Mutating a nanobody against an HTH cro/C1-type protein

The target is an HTH cro/C1-type domain-containing protein from Eubacteriales: MTDSRKLKAVIIEKGFTQDQIAELIGMSSATFSYKLNNKVEFKASEILIISKVLELTTQQTMDIFFAENVENKSTKLSAST

The starting nanobody, numbered sequentially along its chain, is: QVQLVQSGGGLVQAGGSLRLSCAASVRISSLQSMGWYRQAPGKQRELVADIFRSGSIIYADSGKGRFTISRDNAKNTVYLQMNRLKPEDTAVYYCHALYRGSGPIFAWGQGTQVTVSS

The predicted pose of the binder on its target:
Amino acid sequence: MTDSRKLKAVIIEKGFTQDQIAELIGMSSATFSYKLNNKVEFKASEILIISKVLELTTQQTMDIFFAENVENKSTKLSAST
Amino acid sequence: QVQLVQSGGGLVQAGGSLRLSCAASVRISSLQSMGWYRQAPGKQRELVADIFRSGSIIYADSGKGRFTISRDNAKNTVYLQMNRLKPEDTAVYYCHALYRGSGPIFAWGQGTQVTVSS
């Protein structure tokens, strides 16, 4: 669901650390890391806060938090082409 | 550096109300956001309410429907009206501002104790 690479990139681009974002949304750095790595989903309220703090466009929010498949099985290893 | 000076707080019985104030040393319209956090003994600091430059407001679930954040740009002050207070609202309340210098900067108020007795 969450595009970890894009989220990390925008955090850095806006000059934040991950710890600062976690603090701003009221969660521990460990919990933020879990959610960032798709171990647990971000709640809608958390997505809203993160989007406002990072000043994301609607498109950026959709691309980051509503990604179809972040760690894609991008290659079929079968013989099909 | 943005300085935040808090006032309000104190001891109140359950069901009562308090209003917290936070005055900023700059025009609050220039800040990315201002809001309130709280920290109860033995717990992590948590968001209570945040108001953004755009006028958008976020409330944490714990105070939703009971707490109202507002701002007065003329007085450079943000207010938190807390109604129907519960003992669970007992905490130190911190005003917070997010603004930009060369990167994002957090400013924190000195904290004010809110104690709700049953």
């Amino acid at each position: 669901m969450t595009d970890s690479r894009k989220l990390k990139a925008v955090i850095i681009e806006k000059g934040f650390t991950q710890d600062q974002i976690a603090e701003l949304i009221g969660m521990s750095s460990a919990t933020f890391s879990y959610k960032l790595n798709n171990k647990v989903e971000f709640k809608a309220s958390e997505i809203l806060i993160i989007s406002k703090v990072l000043e994301l466009t609607t498109q950026q929010t959709m691309d980051i938090f509503f990604a179809e498949n972040v760690e894609n099985k991008s290659t079929k290893l079968s013989a099909s082409t | 550096q943005v300085q935040l000076v808090q006032s309000g707080g104190g001891l109140v019985q359950a069901g009562g109300s308090l209003r917290l104030s936070c005055a900023a040393s700059v025009r609050i319209s220039s800040l990315q956001s201002m809001g309130w956090y709280r920290q109860a003994p033995g717990k992590q600091r948590e968001l209570v309410a945040d108001i953004f430059r755009s006028g958008s407001i976020i409330y944490a679930d714990s105070g939703k429907g009971r707490f109202t954040i507002s701002r007065d740009n003329a007085k450079n002050t943000v207010y938190l009206q807390m109604n129907r207070l519960k003992p669970e609202d007992t905490a130190v309340y911190y005003c917070h501002a997010l603004y930009r210098g060369s990167g994002p900067i957090f400013a924190w108020g000195q904290g004010t104790q809110v104690t709700v007795s049953s």

All structures and binding changes here are computational predictions, not measurements.

Q: The first reference is the starting nanobody, whose L98, in CDR3, rests against target F16. In the model, does L98→F tighten or loosen the complex?

A: It loosens the modelled complex, and the candidate cannot be placed reliably on the target. The aromatic ring may be too bulky for the space leucine occupies. L98 stays.

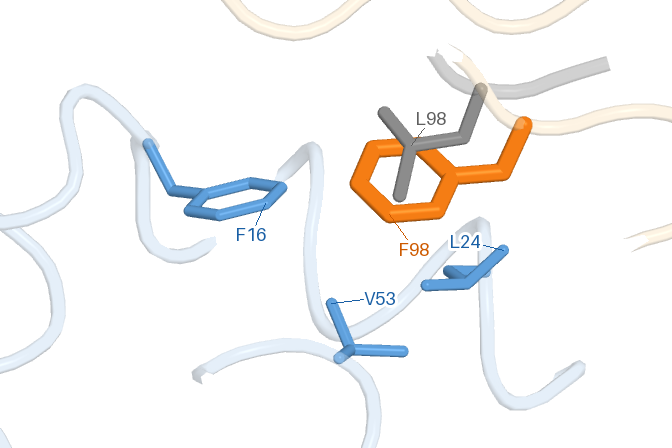
L98→F near target F16, L24 and V53, with the old side chain gray, the new one orange and target residues blue. Here and below, any dashes link polar atoms that lie close in one sampled model; only those that persist from model to model count as bonds in the text.

Q: F106, also in CDR3, lies against target F16, Q20 and L24. True or false: F106→L strengthens predicted binding.

A: True, predicted binding improves. Leucine keeps Q20 and L24 and trades F16 for E23, while binder S56 settles against target K52. A smaller, still hydrophobic side chain probably fits this helix surface more comfortably. This candidate becomes the reference.

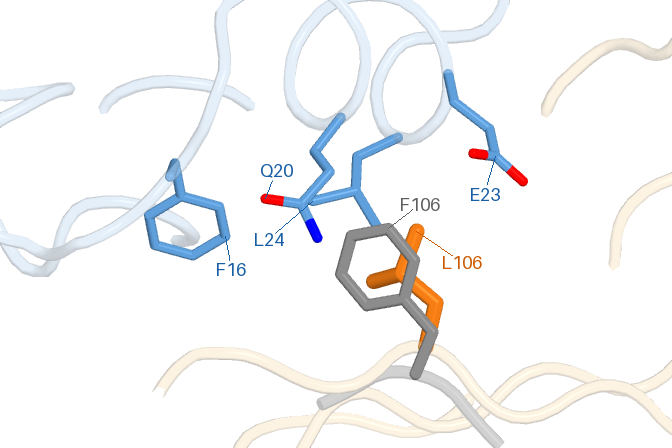
F106→L with target F16, Q20, E23 and L24.

Q: Q32, in CDR1, hydrogen-bonds to the backbone of target V53, and L106 covers target Q20, E23 and L24. Does Q32→L + L106→S leave the target bound more firmly in the model?

A: No, much less firmly, and no dependable arrangement emerges. Leucine's side chain cannot hydrogen-bond, and serine offers little nonpolar surface. Either loss could be responsible, and neither mutation is kept.

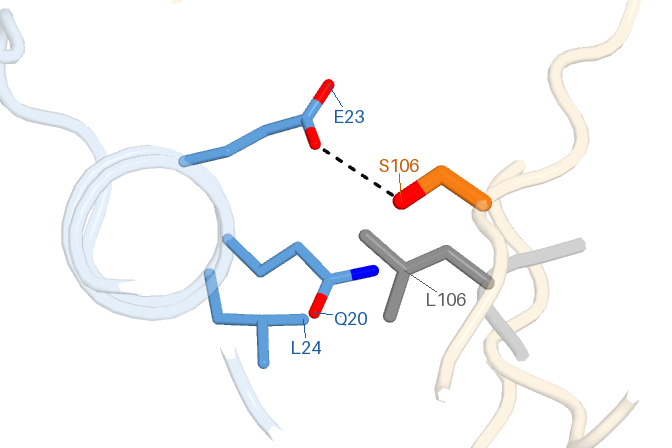
L106→S with target Q20, E23 and L24.

Q: Neither D50 in CDR2 nor G101 in CDR3 touches the target consistently. Would D50→L + G101→Y make predicted binding worse or better?

A: Better. L50 just grazes target I49, while Y101 makes no lasting contact. Removing a charge beside a hydrophobic target residue is a plausible benefit, though tyrosine could also help indirectly by shaping its loop. Both mutations enter the reference.

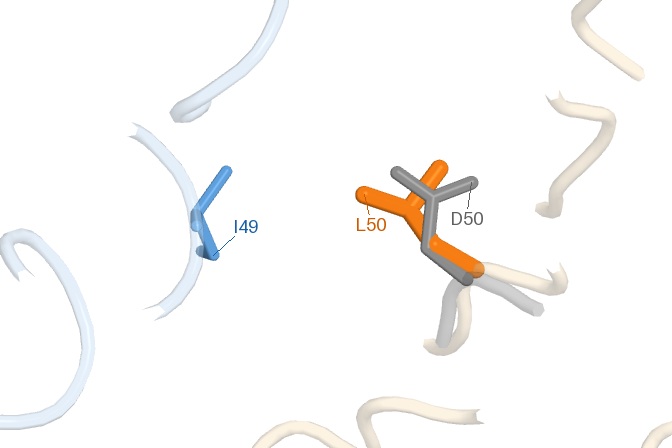
D50→L with target I49.

Q: S56, in CDR2, hydrogen-bonds to target K52. Is the S56→N variant predicted to bind less well than the reference?

A: No, about as well. Asparagine only brushes K52. Binder L98 gains contact with target V53, while binder I58 loses target K52 and binder P104 loses a backbone hydrogen bond with target Q20. These shifts may cancel, or the serine's bond may matter little. The reference keeps S56.

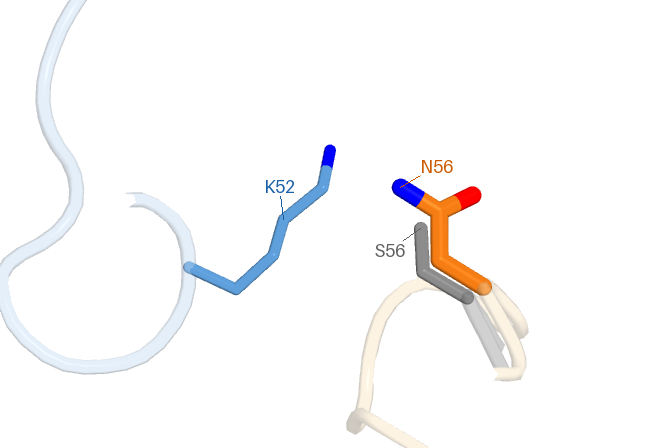
S56→N with target K52.

Q: Q32 bonds to the backbone of target V53, and H96, in CDR3, sits against target L24. For predicted binding, is Q32→K + H96→I an upgrade or a downgrade?

A: A large downgrade, with no trustworthy model of the complex. Lysine may be a poor substitute for a neutral amide near target K52, and isoleucine lacks histidine's flat, polar ring. Their effects cannot be separated, and both are dropped.

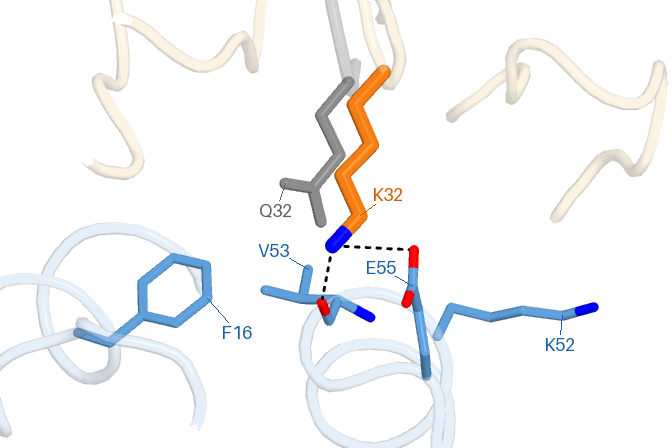
Q32→K with target F16, K52, V53 and E55.

Q: L98 contacts target F16, and R100, in CDR3, hydrogen-bonds to the backbone of target K14. In the model, does L98→V + R100→V tighten or loosen the complex?

A: It loosens the modelled complex. V98 touches target F16 and L24, but V100 has no regular partner. Binder L47 also loses target I49, and binder L106 loses target L24. The missing arginine hydrogen bond is a likely cost, although the shorter side chain at 98 may contribute. The reference stands.

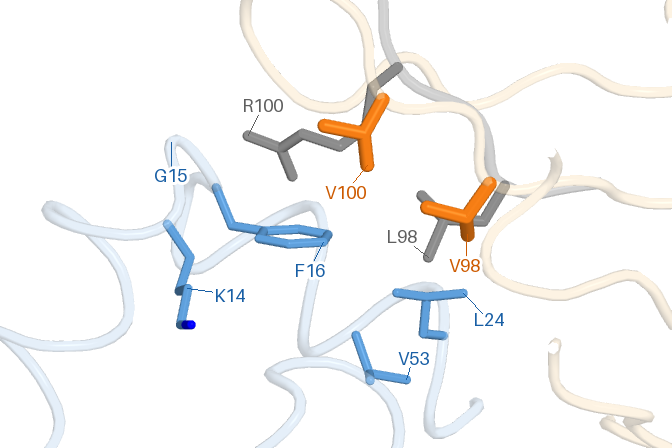
L98→V + R100→V with target K14, G15, F16, L24 and V53.

Q: Binder L50 makes only light contact with target I49. True or false: L50→F strengthens predicted binding.

A: False; predicted binding gets weaker. Phenylalanine reaches both L24 and I49 on the target, and binder L98 gains target V53, but binder I58 loses target K52. The ring may push its neighbours out of position, so touching more of the target need not mean fitting it better. L50 stays.

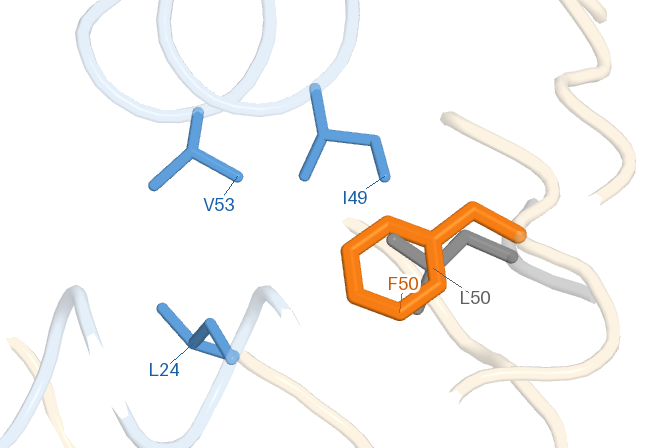
L50→F with target L24, I49 and V53.

Q: L50 skims target I49, and Y99, in CDR3, has no persistent contact. Does L50→I + Y99→K leave the target bound more firmly in the model?

A: Yes, more firmly. I50 nestles against I49, while K99 stays clear of the target. Binder Q32 adds a hydrogen bond to the target's K52 backbone, framework Y37 reaches target G26, and binder F52 reaches target I49. In exchange, the binder's L47 loses target I49, its I58 loses target K52, and its P104 loses the backbone bond with target Q20.

Isoleucine branches closer to the backbone and may seat this patch better, though an indirect effect of K99 remains possible. The candidate becomes the reference.

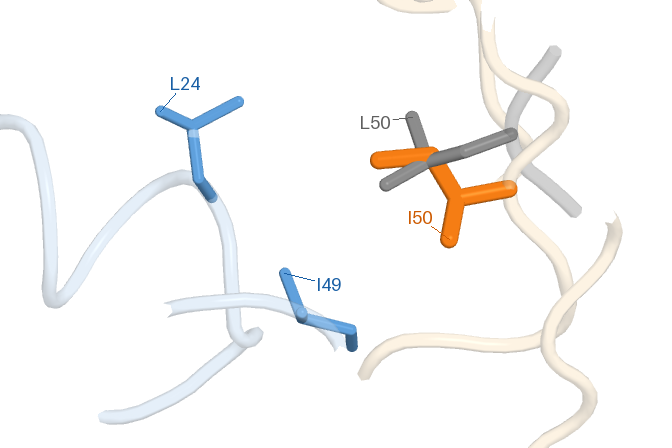
L50→I with target L24 and I49.

Q: S56 hydrogen-bonds to target K52, and P104, in CDR3, lies against target G15 and F16. Would S56→D + P104→I make predicted binding worse or better?

A: Neither, to any clear degree. D56 lies against K52 and forms a salt bridge with it, while I104 touches target F16 and Q20. A salt bridge exposed to water often adds little, or a gain at one position may offset a loss at the other. Neither mutation is adopted.

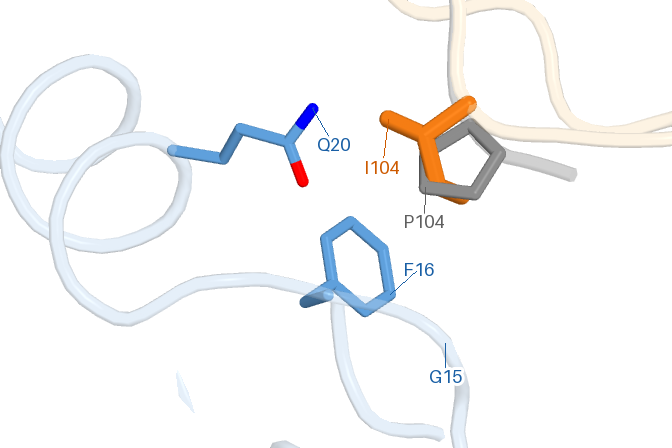
P104→I with target G15, F16 and Q20.

Q: R100 bonds to the backbone of target K14 and leans on target F16, while P104 meets target G15 and F16. Is R100→V + P104→Y predicted to bind less well than the reference?

A: Yes, far less well, and the model finds no convincing way to dock it. Valine cannot supply arginine's hydrogen bond, and tyrosine is much larger than proline. Together they probably unsettle the grip on the target's K14 to F16 stretch. Both are discarded.

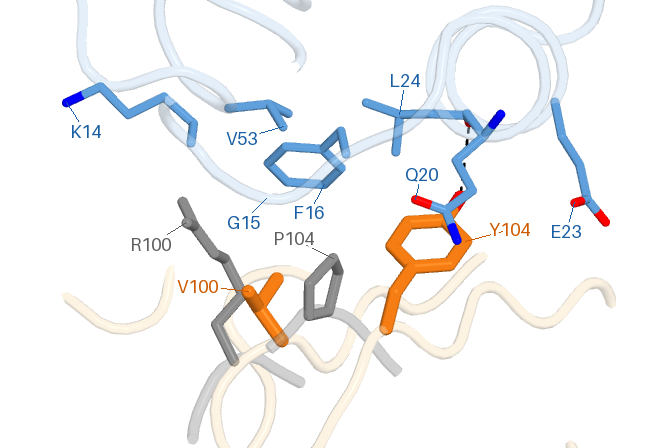
R100→V + P104→Y with target K14, G15, F16, Q20, E23, L24 and V53.

Q: I50 rests on target I49, and P104 on target G15 and F16. For predicted binding, is I50→D + P104→V an upgrade or a downgrade?

A: A severe downgrade, leaving the binder's placement uncertain. Since a candidate with the similar isoleucine at 104 holds level, suspicion falls mainly on the charge returning beside I49, although this pair cannot prove it. The reference is unchanged.

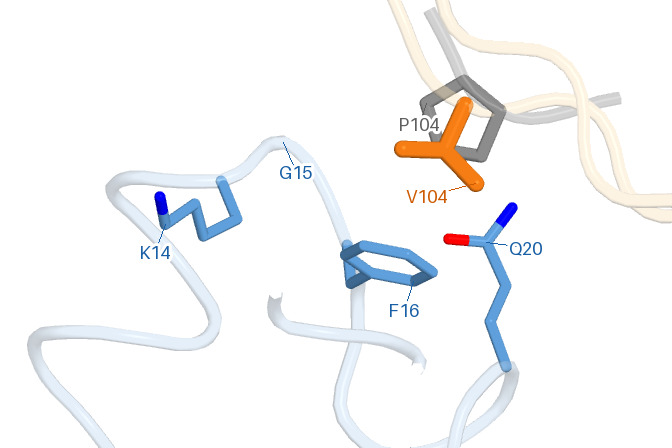
P104→V with target K14, G15, F16 and Q20.

Q: L98 contacts target F16 and L24, and R100 holds the target's K14 backbone and F16. In the model, does L98→A + R100→K tighten or loosen the complex?

A: It loosens the modelled complex greatly. A98 hardly reaches L24, and K100 only brushes target K14, F16 and E55. Binder Q32 loses its bond to target K52, and binder H96 no longer presses against target E23. Alanine probably leaves a hollow, and lysine keeps arginine's charge without its broad hydrogen-bonding tip. Neither is kept.

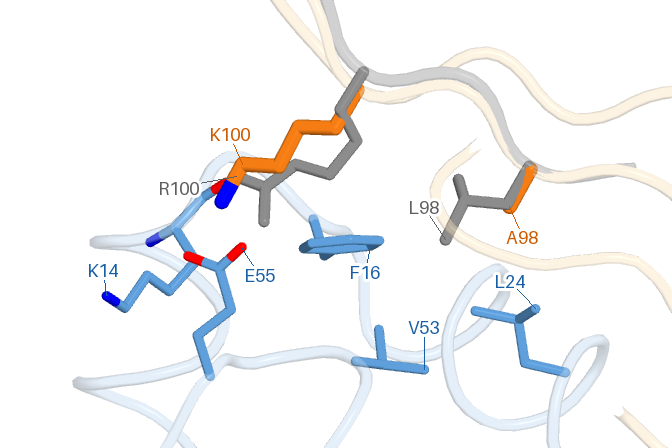
L98→A + R100→K with target K14, F16, L24, V53 and E55.

Q: Binder H96 hydrogen-bonds to target E23 and sits against E23 and L24. True or false: H96→Y strengthens predicted binding.

A: False; predicted binding gets much weaker. Tyrosine keeps only L24. Binder L47 regains target I49, but the binder's Y37 loses target G26 and its F52 loses target I49 and V53. As a lone mutation, this points directly to position 96, where histidine's compact ring probably lets it bond to E23 without displacing other contacts. H96 stays.

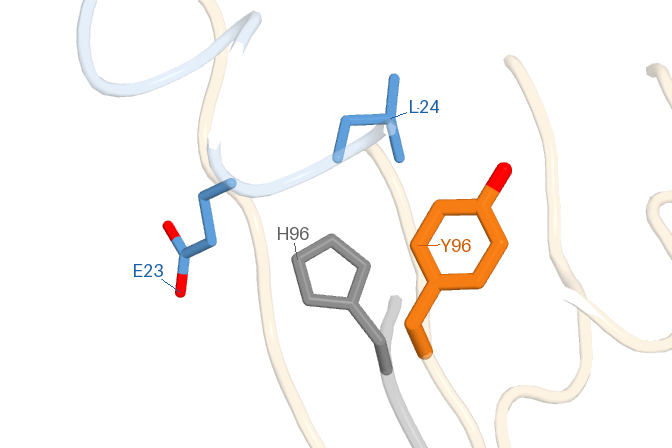
H96→Y with target E23 and L24.

Q: I50 contacts target I49, and S56 hydrogen-bonds to target K52. Does I50→D + S56→D leave the target bound more firmly in the model?

A: No, far less firmly. D56 again lies against K52 and forms the salt bridge, but D50 makes no stable contact. Binder L47 regains target I49, while the binder's Y37 loses target G26, its F52 loses target I49, and its H96 loses the bond to target E23. D56 appears earlier in a candidate with no net penalty, so D50 is the likelier cause. Both are set aside.

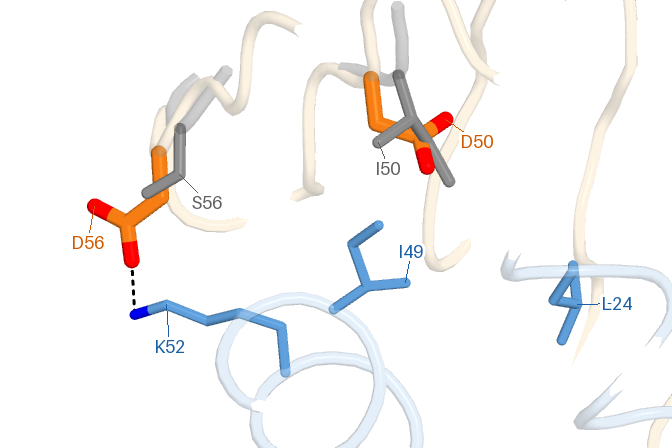
I50→D + S56→D with target L24, I49 and K52.

Q: Q32 hydrogen-bonds to the backbone of target K52 and V53, and I50 sits against target I49. Would Q32→F + I50→D make predicted binding worse or better?

A: Much worse. F32 lies against target V53 and E55 without those hydrogen bonds, and D50 again finds no partner. Binder F52 loses target I49, and binder H96 loses target E23 entirely. Aspartate at 50 recurs in poor candidates, so the phenylalanine's own cost is unclear. Neither mutation is kept.

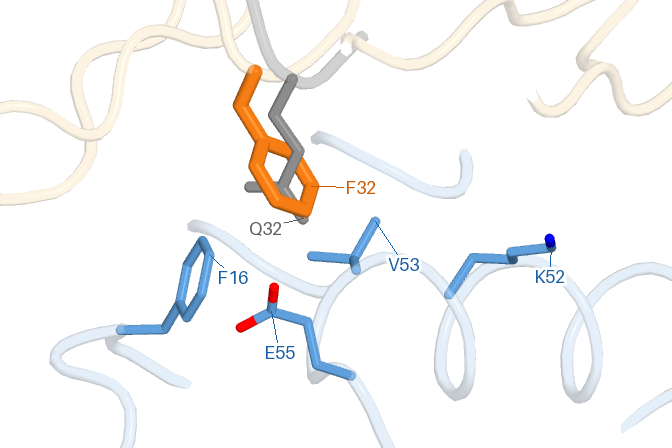
Q32→F with target F16, K52, V53 and E55.

The best design carries D50→I + Y99→K + G101→Y + F106→L. It is predicted to bind far better than the starting nanobody, and its interface is modelled with confidence: QVQLVQSGGGLVQAGGSLRLSCAASVRISSLQSMGWYRQAPGKQRELVAIIFRSGSIIYADSGKGRFTISRDNAKNTVYLQMNRLKPEDTAVYYCHALKRYSGPILAWGQGTQVTVSS

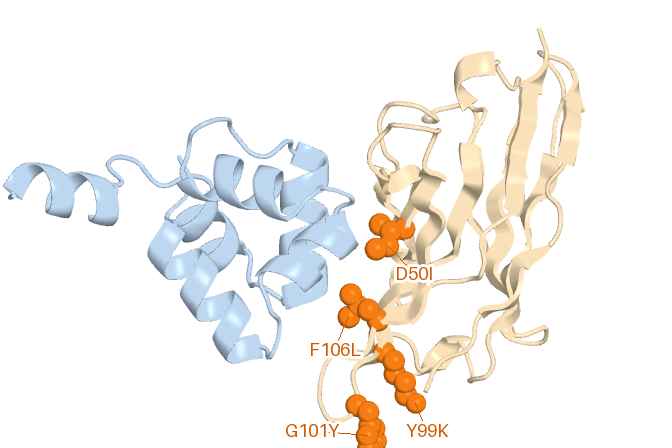
The whole final complex, with the target pale blue, the binder pale orange and side chains that differ from the start as orange spheres.

The predictions favor medium-sized aliphatic side chains against this target's hydrophobic patches: isoleucine at binder position 50 against target I49, leucine at 98 against F16 and L24, and leucine at 106 along Q20, E23 and L24. Phenylalanine fares worse than leucine at all three. Binder F52 and I58 cover more of the target helix from S45 to V53, and binder P104 covers target G15 and F16.

Around these patches, the predictions favor keeping the hydrogen bonds. Binder Q32 reaches the target backbone at K52 and V53, Y37 reaches it at L24, and R100 at K14, while binder H96 and framework W108 bond to target E23. H96 has the clearest support, since Q32 and R100 change only in pairs, and Y37 and W108 are never varied. Position 56 seems tolerant of other small polar residues, and any benefit from binder K99 or Y101 is unexplained by contacts.

The predictions argue against aspartate at 50, tyrosine at 96 and, less certainly, shrinking 98 or 106 or replacing Q32 or R100.